Design review of a nanobody against a Flavobacteriales HPt domain-containing protein

The target is an HPt domain-containing protein from Flavobacteriales: MDKHYDLTYLHQVFHGQEAKVRRIVALFVARAEVLDRQMMSCIRQSRLFDLHPVATTLSAGVRMLGLTSLESLVQDIERCSKERVDMHRLPALVSQLHGSLNAVCQSMSQDLARS

The starting nanobody, numbered sequentially along its chain, is: QVQLVESGGGPVEAGGSLRLSCAASGRTSSIKFMAWFRQAPGKEREFLSVLRLKNNSTSIADSVKGRFTMSRDPAKITVYLQMNGLKPEDTAVYYCAAAEVELFPGTTEPDDYDDWGQGTQVTVSS

This is the structural model for those sequences.
């Protein structure tokens, strides 16, 4: 199974309580969908500074679940919006994140539905 | 694996005060946050306050700021909610909650919490 995420930390924290680990993964999927929609809205409305707190929130979950394929992308969005540098890149970065995040969340949802 | 037991609820007159307690037992070394929520009949659970066990810092909801204060017993995993100036609108079941991870910053949503107490009823008469 190709892994886009790593649950080692959560298994350690919950001492093998699989139901609690699964709850956190499900929570990430639900909240990530909301955060993604918020970022897309920020781009559509040219509210580029509002991206920073949303990206910071998503970054915490990305790190916790070992979503290494998304880490640099979320960090770029976070940095550009916070420091107000290269802001012209933000629409493309958010669009790329939308696609990658959807793919990861679908994989997580499929894994939650199995075993 | 973590059990939370609330106490200290009951009837109180408007303007009065109550102090709620929440004792944690079981595998408490993994707890990072403890919080108070309340739920009035027919409403969703409302965030009131959270305490980070690492440094005892607290955050409190704007709706009760100035009237409610959260604190912790330094010797054990017990948190308190001091409620002053109580109003009939404060009538609710009050819940203690604990979280072992901070998936997203803020910890103000019920879904952020792994373990919950049974709740204690607070009834404020006019």
């Amino acid at each position: 199974m190709d892994k886009h995420y790593d649950l080692t930390y959560l298994h350690q924290v919950f001492h093998g309580q699989e139901a609690k680990v699964r709850r956190i993964v499900a929570l990430f999927v639900a909240r990530a969908e909301v955060l993604d929609r918020q970022m897309m809205s920020c781009i559509r409305q040219s509210r580029l500074f509002d991206l920073h707190p949303v990206a910071t929130t998503l970054s915490a979950g990305v790190r916790m679940l070992g979503l290494t394929s998304l880490e640099s992308l979320v960090q770029d969005i976070e940095r550009c919006s916070k420091e107000r540098v290269d802001m012209h890149r933000l629409p493309a970065l958010v669009s790329q994140l939308h696609g990658s995040l959807n793919a990861v969340c679908q994989s997580m949802s499929q894994d939650l539905a199995r075993s | 694996q973590v059990q939370l037991v609330e106490s200290g609820g009951g009837p109180v007159e408007a303007g009065g005060s109550l102090r709620l307690s929440c004792a944690a037992s079981g595998r408490t070394s993994s707890i990072k946050f403890m919080a108070w929520f309340r739920q009035a009949p027919g409403k969703e659970r409302e965030f009131l306050s959270v305490l980070r066990l690492k440094n005892n810092s607290t955050s409190i909801a704007d709706s009760v700021k100035g009237r409610f204060t959260m604190s912790r017993d330094p010797a054990k995993i017990t948190v308190y909610l001091q409620m002053n100036g109580l109003k009939p609108e404060d009538t609710a079941v009050y819940y203690c909650a604990a979280a072992e991870v901070e998936l997203f910053p803020g910890t103000t949503e019920p879904d952020d919490y792994d373990d919950w107490g049974q709740g204690t009823q607070v009834t404020v008469s006019s």

All structures and outcomes here are computed predictions, and none has been tested experimentally.

The first mutant changes Glu100 to Leu in the binder's CDR3 loop, where the glutamate lies against target Phe14 and forms a salt bridge with target Lys20. It is predicted to bind about as well as the starting nanobody, which remains the working design. Leucine touches target Val13 and Phe14, and the backbone of binder Tyr113 gains a hydrogen bond to target Arg23. These gains may offset the lost charge pair.

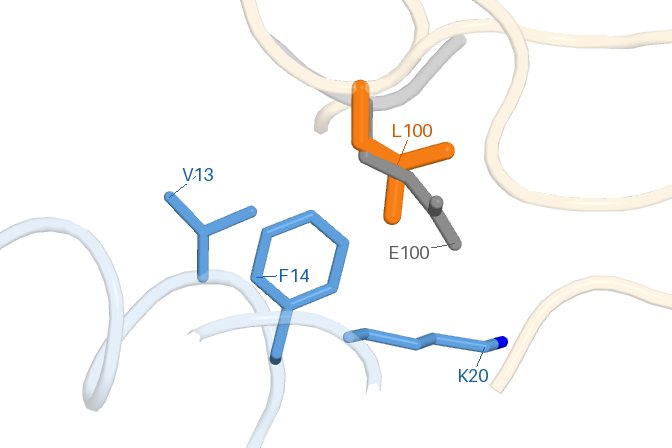
Glu100 to Leu, with the old side chain in gray, the new one in orange, and target Val13, Phe14 and Lys20 in blue. Only one of the repeated predictions is pictured each time, with dashes for its possible hydrogen bonds; some don't hold up in repeat predictions, and the text doesn't count them.

Tyr113 to Val replaces a CDR3 residue that only grazes target Arg23. This mutant is predicted to bind worse and is dropped. The valine backbone hydrogen-bonds to Arg23 and binder Thr107 to target Arg31, but binder Arg27 and Val101 lose target His15 and Val13, respectively. The tyrosine may help position the loops.

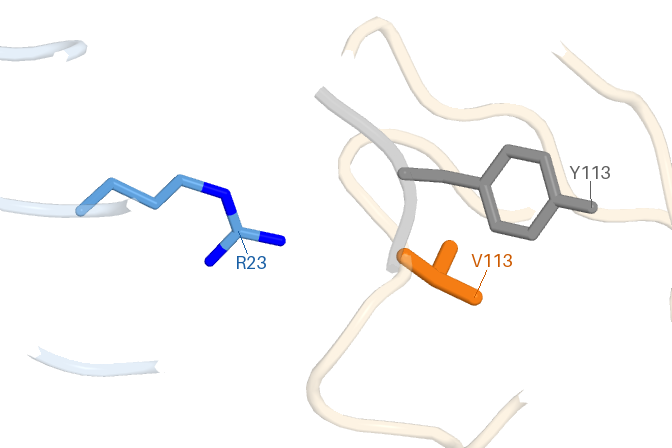
Tyr113 to Val, beside target Arg23.

In CDR1, Arg27 to Ser shortens a side chain that rests on target His15 and hydrogen-bonds to it. Predicted binding is essentially unchanged, so arginine stays. Serine hardly reaches His15, which suggests that this contact contributes little.

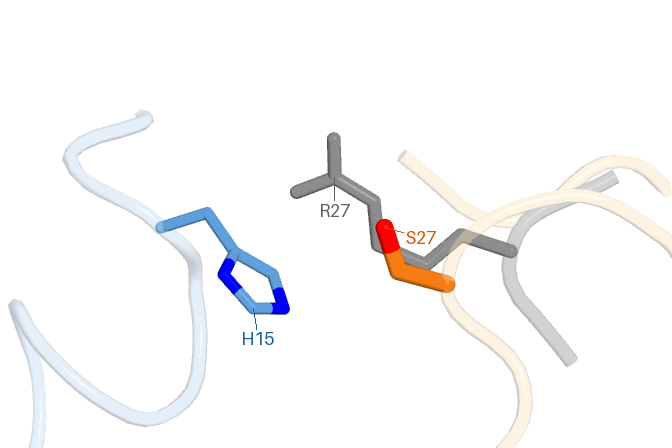
Arg27 to Ser, beside target His15.

Also in CDR1, Lys32 to Ile replaces a residue that hydrogen-bonds to target Tyr9. The mutant is predicted to bind better and becomes the working design. Isoleucine makes no lasting contact with the target, while the binder's Tyr113 backbone gains a hydrogen bond to target Arg23. That bond also appears with Leu100, without a net benefit, so the contacts do not clearly explain the gain.

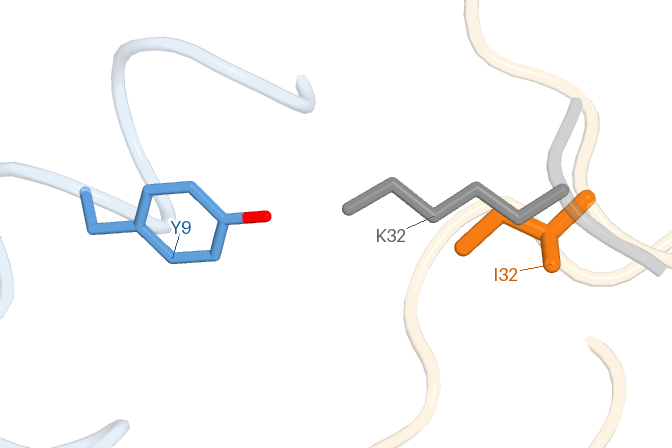
Lys32 to Ile, beside target Tyr9.

Asp111 to Glu lengthens a CDR3 residue whose backbone hydrogen-bonds to target Arg23. The result is predicted to bind far worse than the working design and is set aside. Both the charge and the backbone bond survive, leaving the loss unexplained by contacts. The loop's shape may depend on the exact reach of aspartate.

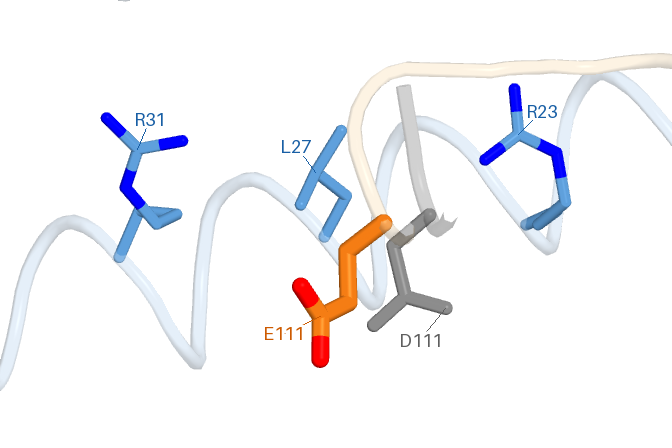
Asp111 to Glu, with target Arg23, Leu27 and Arg31.

Glu100 to Gln puts a neutral amide in place of the binder acid that touches target Phe14 and pairs with target Lys20. Predicted to bind better, this mutant takes over as the working design. Glutamine keeps the Phe14 contact and trades the salt bridge for a hydrogen bond to the backbone of target Val13, while binder Phe104 gains target Gly61. Unlike glutamate or leucine, its side chain can donate a hydrogen bond, which may explain the advantage.

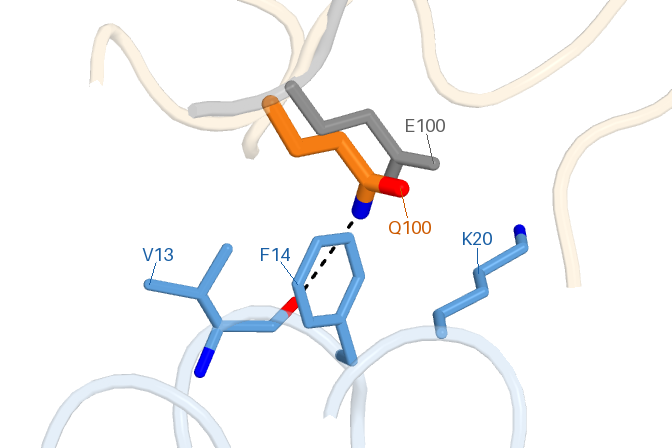
Glu100 to Gln, with target Val13, Phe14 and Lys20.

Arg27 to Thr alters the CDR1 residue that leans on and hydrogen-bonds to target His15. The prediction is for much the same binding, and the working design stands. Threonine touches His15 without the hydrogen bond, so that bond appears dispensable.

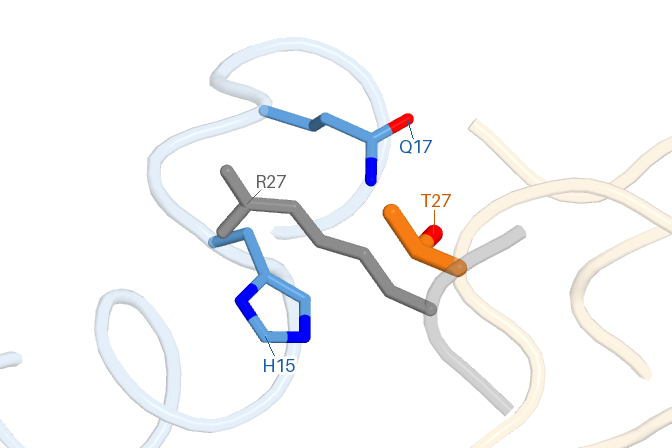
Arg27 to Thr, with target His15 and Gln17.

Thr107 to Val swaps a hydroxyl for a methyl at a CDR3 position with no persistent target contact. This mutant is predicted to bind better, and Val107 joins Ile32 and Gln100 in the working design. Valine has no regular partner on the target either, so the contacts offer no explanation. An effect on the loop's own conformation is possible.

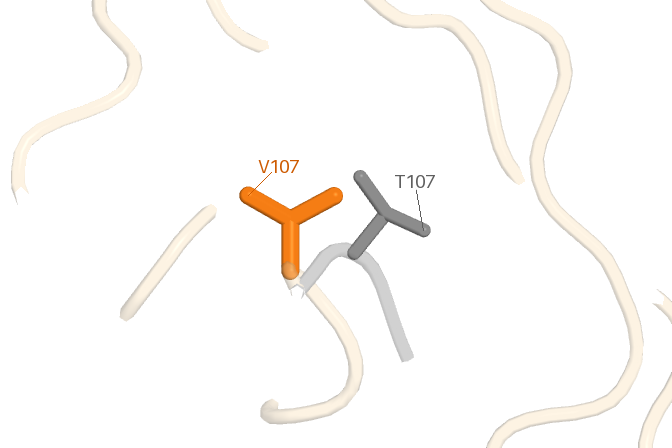
Thr107 to Val, with no target residue near enough to draw.

Asp111 to Gly removes the side chain from the binder residue that bonds through its backbone to target Arg23. Aspartate is retained, because the mutant is predicted to bind far worse. The backbone bond persists, but binder Pro105 loses target Ala60. With both a longer acid and flexible glycine faring badly, aspartate probably helps organize CDR3.

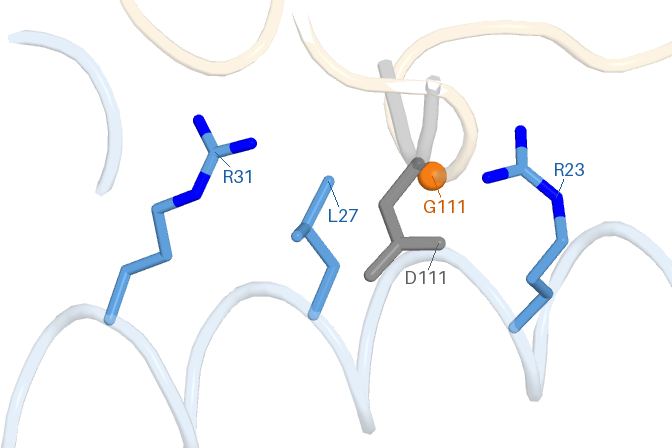
Asp111 to Gly, with target Arg23, Leu27 and Arg31.

Next along CDR3, Asp112 to Ala replaces the salt-bridge partner of target Arg31. The mutant is predicted to bind far worse and is discarded. Alanine only brushes target Arg23. Although binder Gln100 gains a contact with target Val13, binder Phe104 loses target Leu35 and Gly61, and binder Pro105 loses target Ala60. The salt bridge likely helps seat the loop's hydrophobic residues.

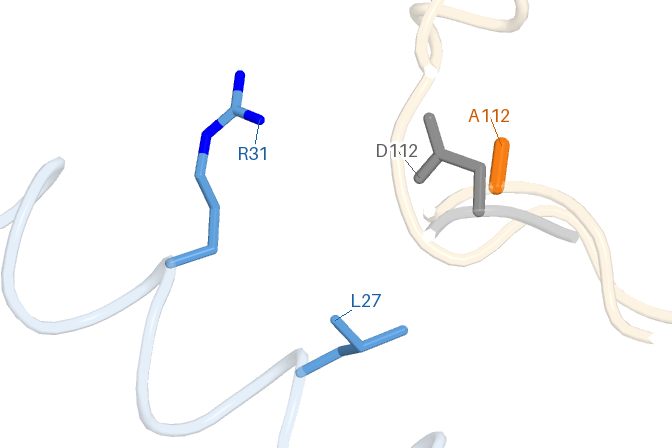
Asp112 to Ala, with target Leu27 and Arg31.

Pro105 to Tyr changes a CDR3 residue that sits against target Thr57 and Ala60. With tyrosine, the nanobody is predicted to bind far worse, so proline stays. The mutant cannot be placed reliably on the target, leaving its contacts unknown. Proline plausibly fixes the loop's turn and fits close against the target helix, where a bulky ring may lack room.

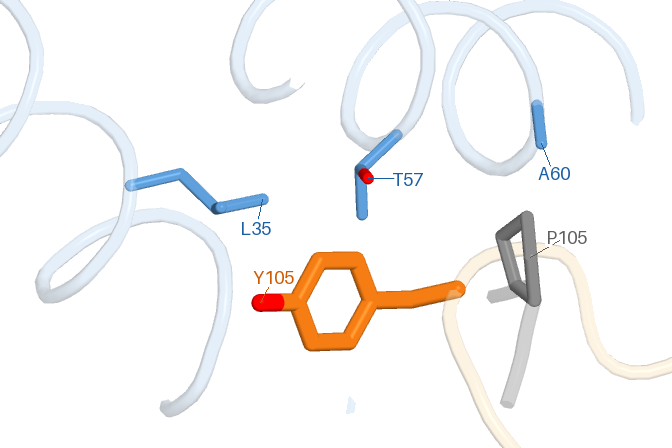
Pro105 to Tyr, laid onto the earlier design's pose, with target Leu35, Thr57 and Ala60.

Phe104 to Ile replaces the CDR3 ring that nestles among target Phe28, Arg31, Leu35, Thr57 and Gly61. The mutant is predicted to bind much worse and is not kept. Its pose is too uncertain to assign contacts. A smaller, branched side chain presumably cannot span this pocket between helices as the flat ring does.

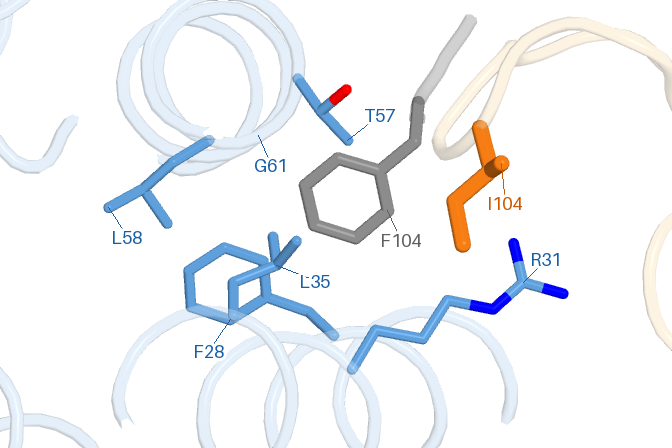
Phe104 to Ile, among target Phe28, Arg31, Leu35, Thr57, Leu58 and Gly61.

Leu103 to Ile moves the branch point of a CDR3 side chain that contacts target Ile24, Leu27, Phe28 and Met64. The leucine also shares a backbone-to-backbone hydrogen bond with target Gly61. The isomer is predicted to bind worse, and leucine remains. Isoleucine preserves the bond and reaches target Leu65 but loses Leu27, suggesting that shape matters here as well as hydrophobicity.

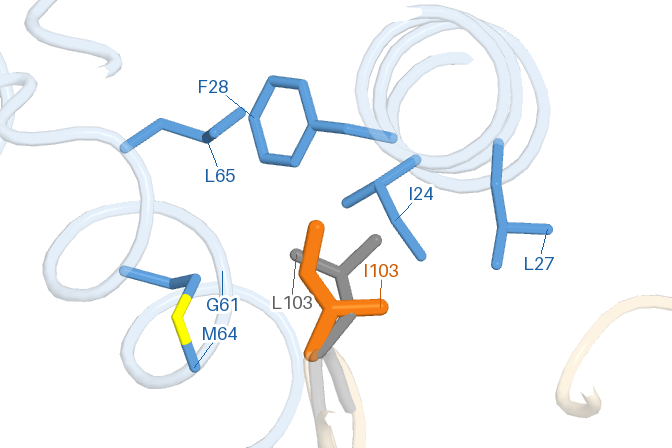
Leu103 to Ile, among target Ile24, Leu27, Phe28, Gly61, Met64 and Leu65.

Asp115 to Trp puts a large aromatic group where CDR3 forms a salt bridge with target Lys20. This mutant is predicted to bind far worse and goes no further. Tryptophan finds no stable partner. Binder Val101, Leu103 and Phe104 pick up contacts, but binder Arg27, Gln100 and Val101 lose their packing against target His15, Phe14 and Val13, respectively. The lost charge pair, the added bulk or both probably shift the binder.

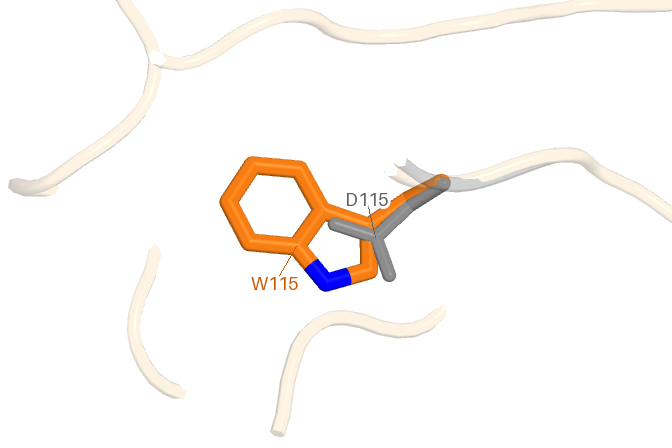
Asp115 to Trp, with the old binder laid onto the new pose and no target residue near enough to draw.

Phe104 to Ser places a small polar residue where the binder's ring meets target Phe28, Arg31, Leu35, Thr57 and Gly61. The working design is unchanged, as the mutant is predicted to bind far worse. Serine hydrogen-bonds to Arg31 but gives up the ring's packing. Binder Val101 loses target Val13, and binder Leu103 loses target Ile24 and its backbone bond to Gly61. The ring seems to anchor its neighbors too.

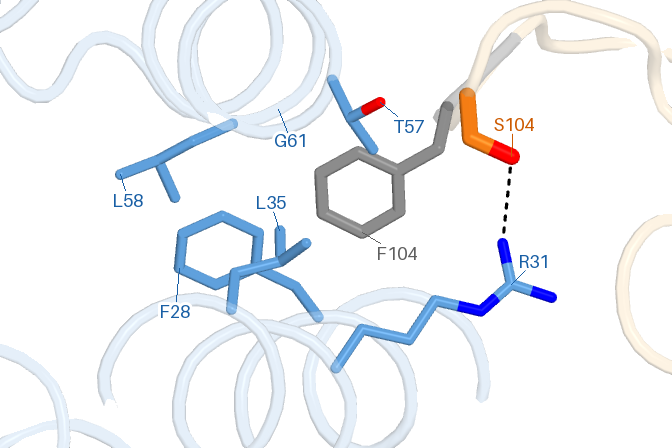
Phe104 to Ser, among target Phe28, Arg31, Leu35, Thr57, Leu58 and Gly61.

Asp114 to Asn neutralizes a CDR3 residue that touches target Phe14 and forms a salt bridge with target Arg23. The amide version is predicted to bind worse and is not adopted. Asparagine is similar in size and keeps the Phe14 contact, so the missing salt bridge is the likely cost.

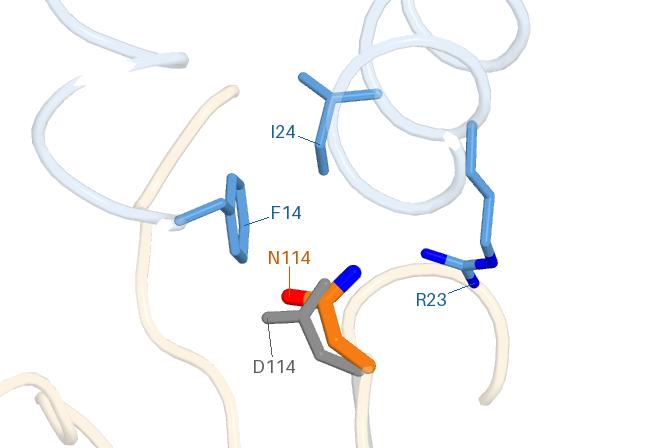
Asp114 to Asn, with target Phe14, Arg23 and Ile24.

Arg27 to Leu returns to CDR1, where the working design's arginine now simply rests against target His15. The mutant is predicted to bind about equally well, and arginine is kept. Leucine only skims target His15 and Gln17. As with serine and threonine, little seems to depend on this side chain.

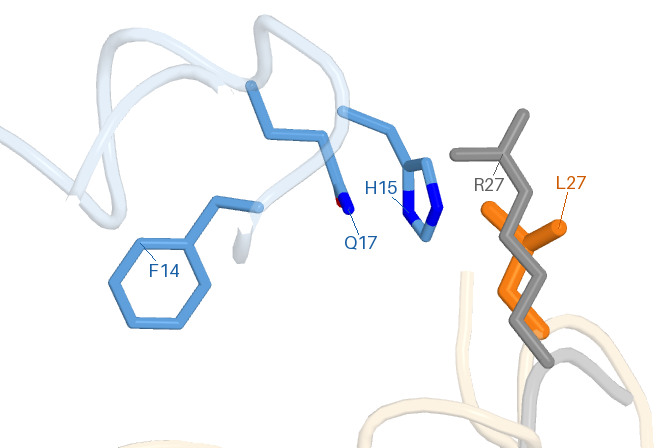
Arg27 to Leu, with target Phe14, His15 and Gln17.

Leu103 to Val shortens the binder residue that lies among target Ile24, Leu27, Phe28 and Met64 and bonds to the backbone of target Gly61. It yields a mutant predicted to bind worse, so leucine stays. Valine retains only the Ile24 contact and the backbone bond. Like isoleucine, it branches next to the backbone, which probably suits this pocket less well than leucine's more distant fork.

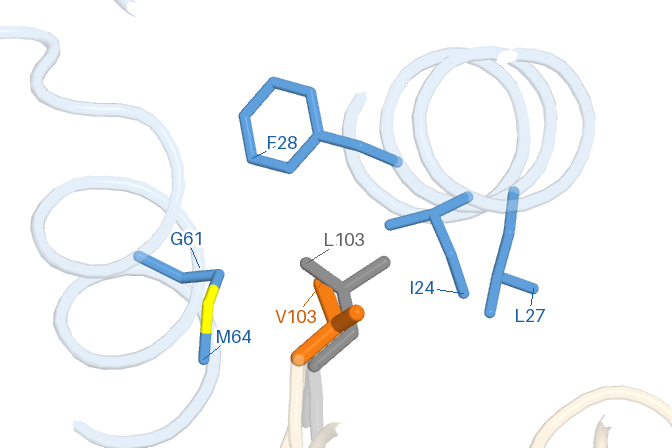
Leu103 to Val, among target Ile24, Leu27, Phe28, Gly61 and Met64.

The best design overall carries Lys32 to Ile, Glu100 to Gln and Thr107 to Val. It is predicted to bind far better than the start, with a confidently modelled interface. Its sequence is: QVQLVESGGGPVEAGGSLRLSCAASGRTSSIIFMAWFRQAPGKEREFLSVLRLKNNSTSIADSVKGRFTMSRDPAKITVYLQMNGLKPEDTAVYYCAAAQVELFPGVTEPDDYDDWGQGTQVTVSS

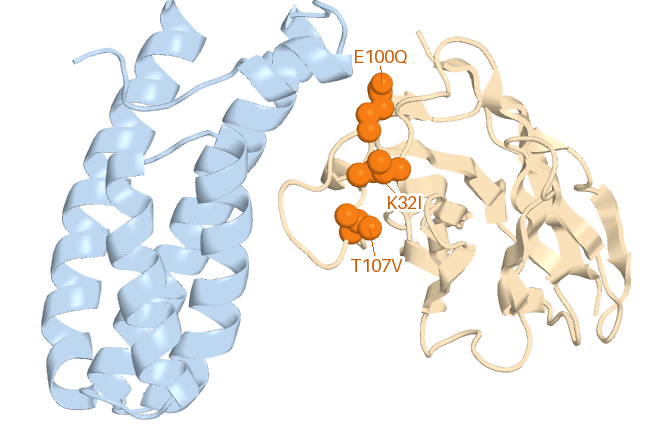
The whole final complex, with the target in pale blue, the binder in pale orange and the side chains that differ from the start as orange spheres.

Against this target, the predictions favor an interface carried by CDR3, with a closely fitted hydrophobic center. Binder Leu103 lies among target Ile24, Leu27, Phe28 and Met64, the aromatic ring of binder Phe104 fills the adjoining pocket, and compact Pro105 meets target Thr57 and Ala60. Binder Val101, never substituted, covers target Leu10, Val13, Phe14 and Met64. Alongside this center, the predictions favor acids at binder positions 112, 114 and 115, paired with target Arg31, Arg23 and Lys20, respectively.

The predicted gains lie outside that center, with neutral, polar glutamine at binder position 100 and branched hydrophobic residues at 32 and 107, the latter two for unclear reasons. Position 27 tolerates every substitution tried. The predictions argue against shrinking or rebranching binder Leu103, replacing the Phe104 ring, putting a bulky residue at Pro105 or removing the paired aspartates. They also favor keeping binder Asp111 and Tyr113, whose side chains may support the loop despite having little contact with the target.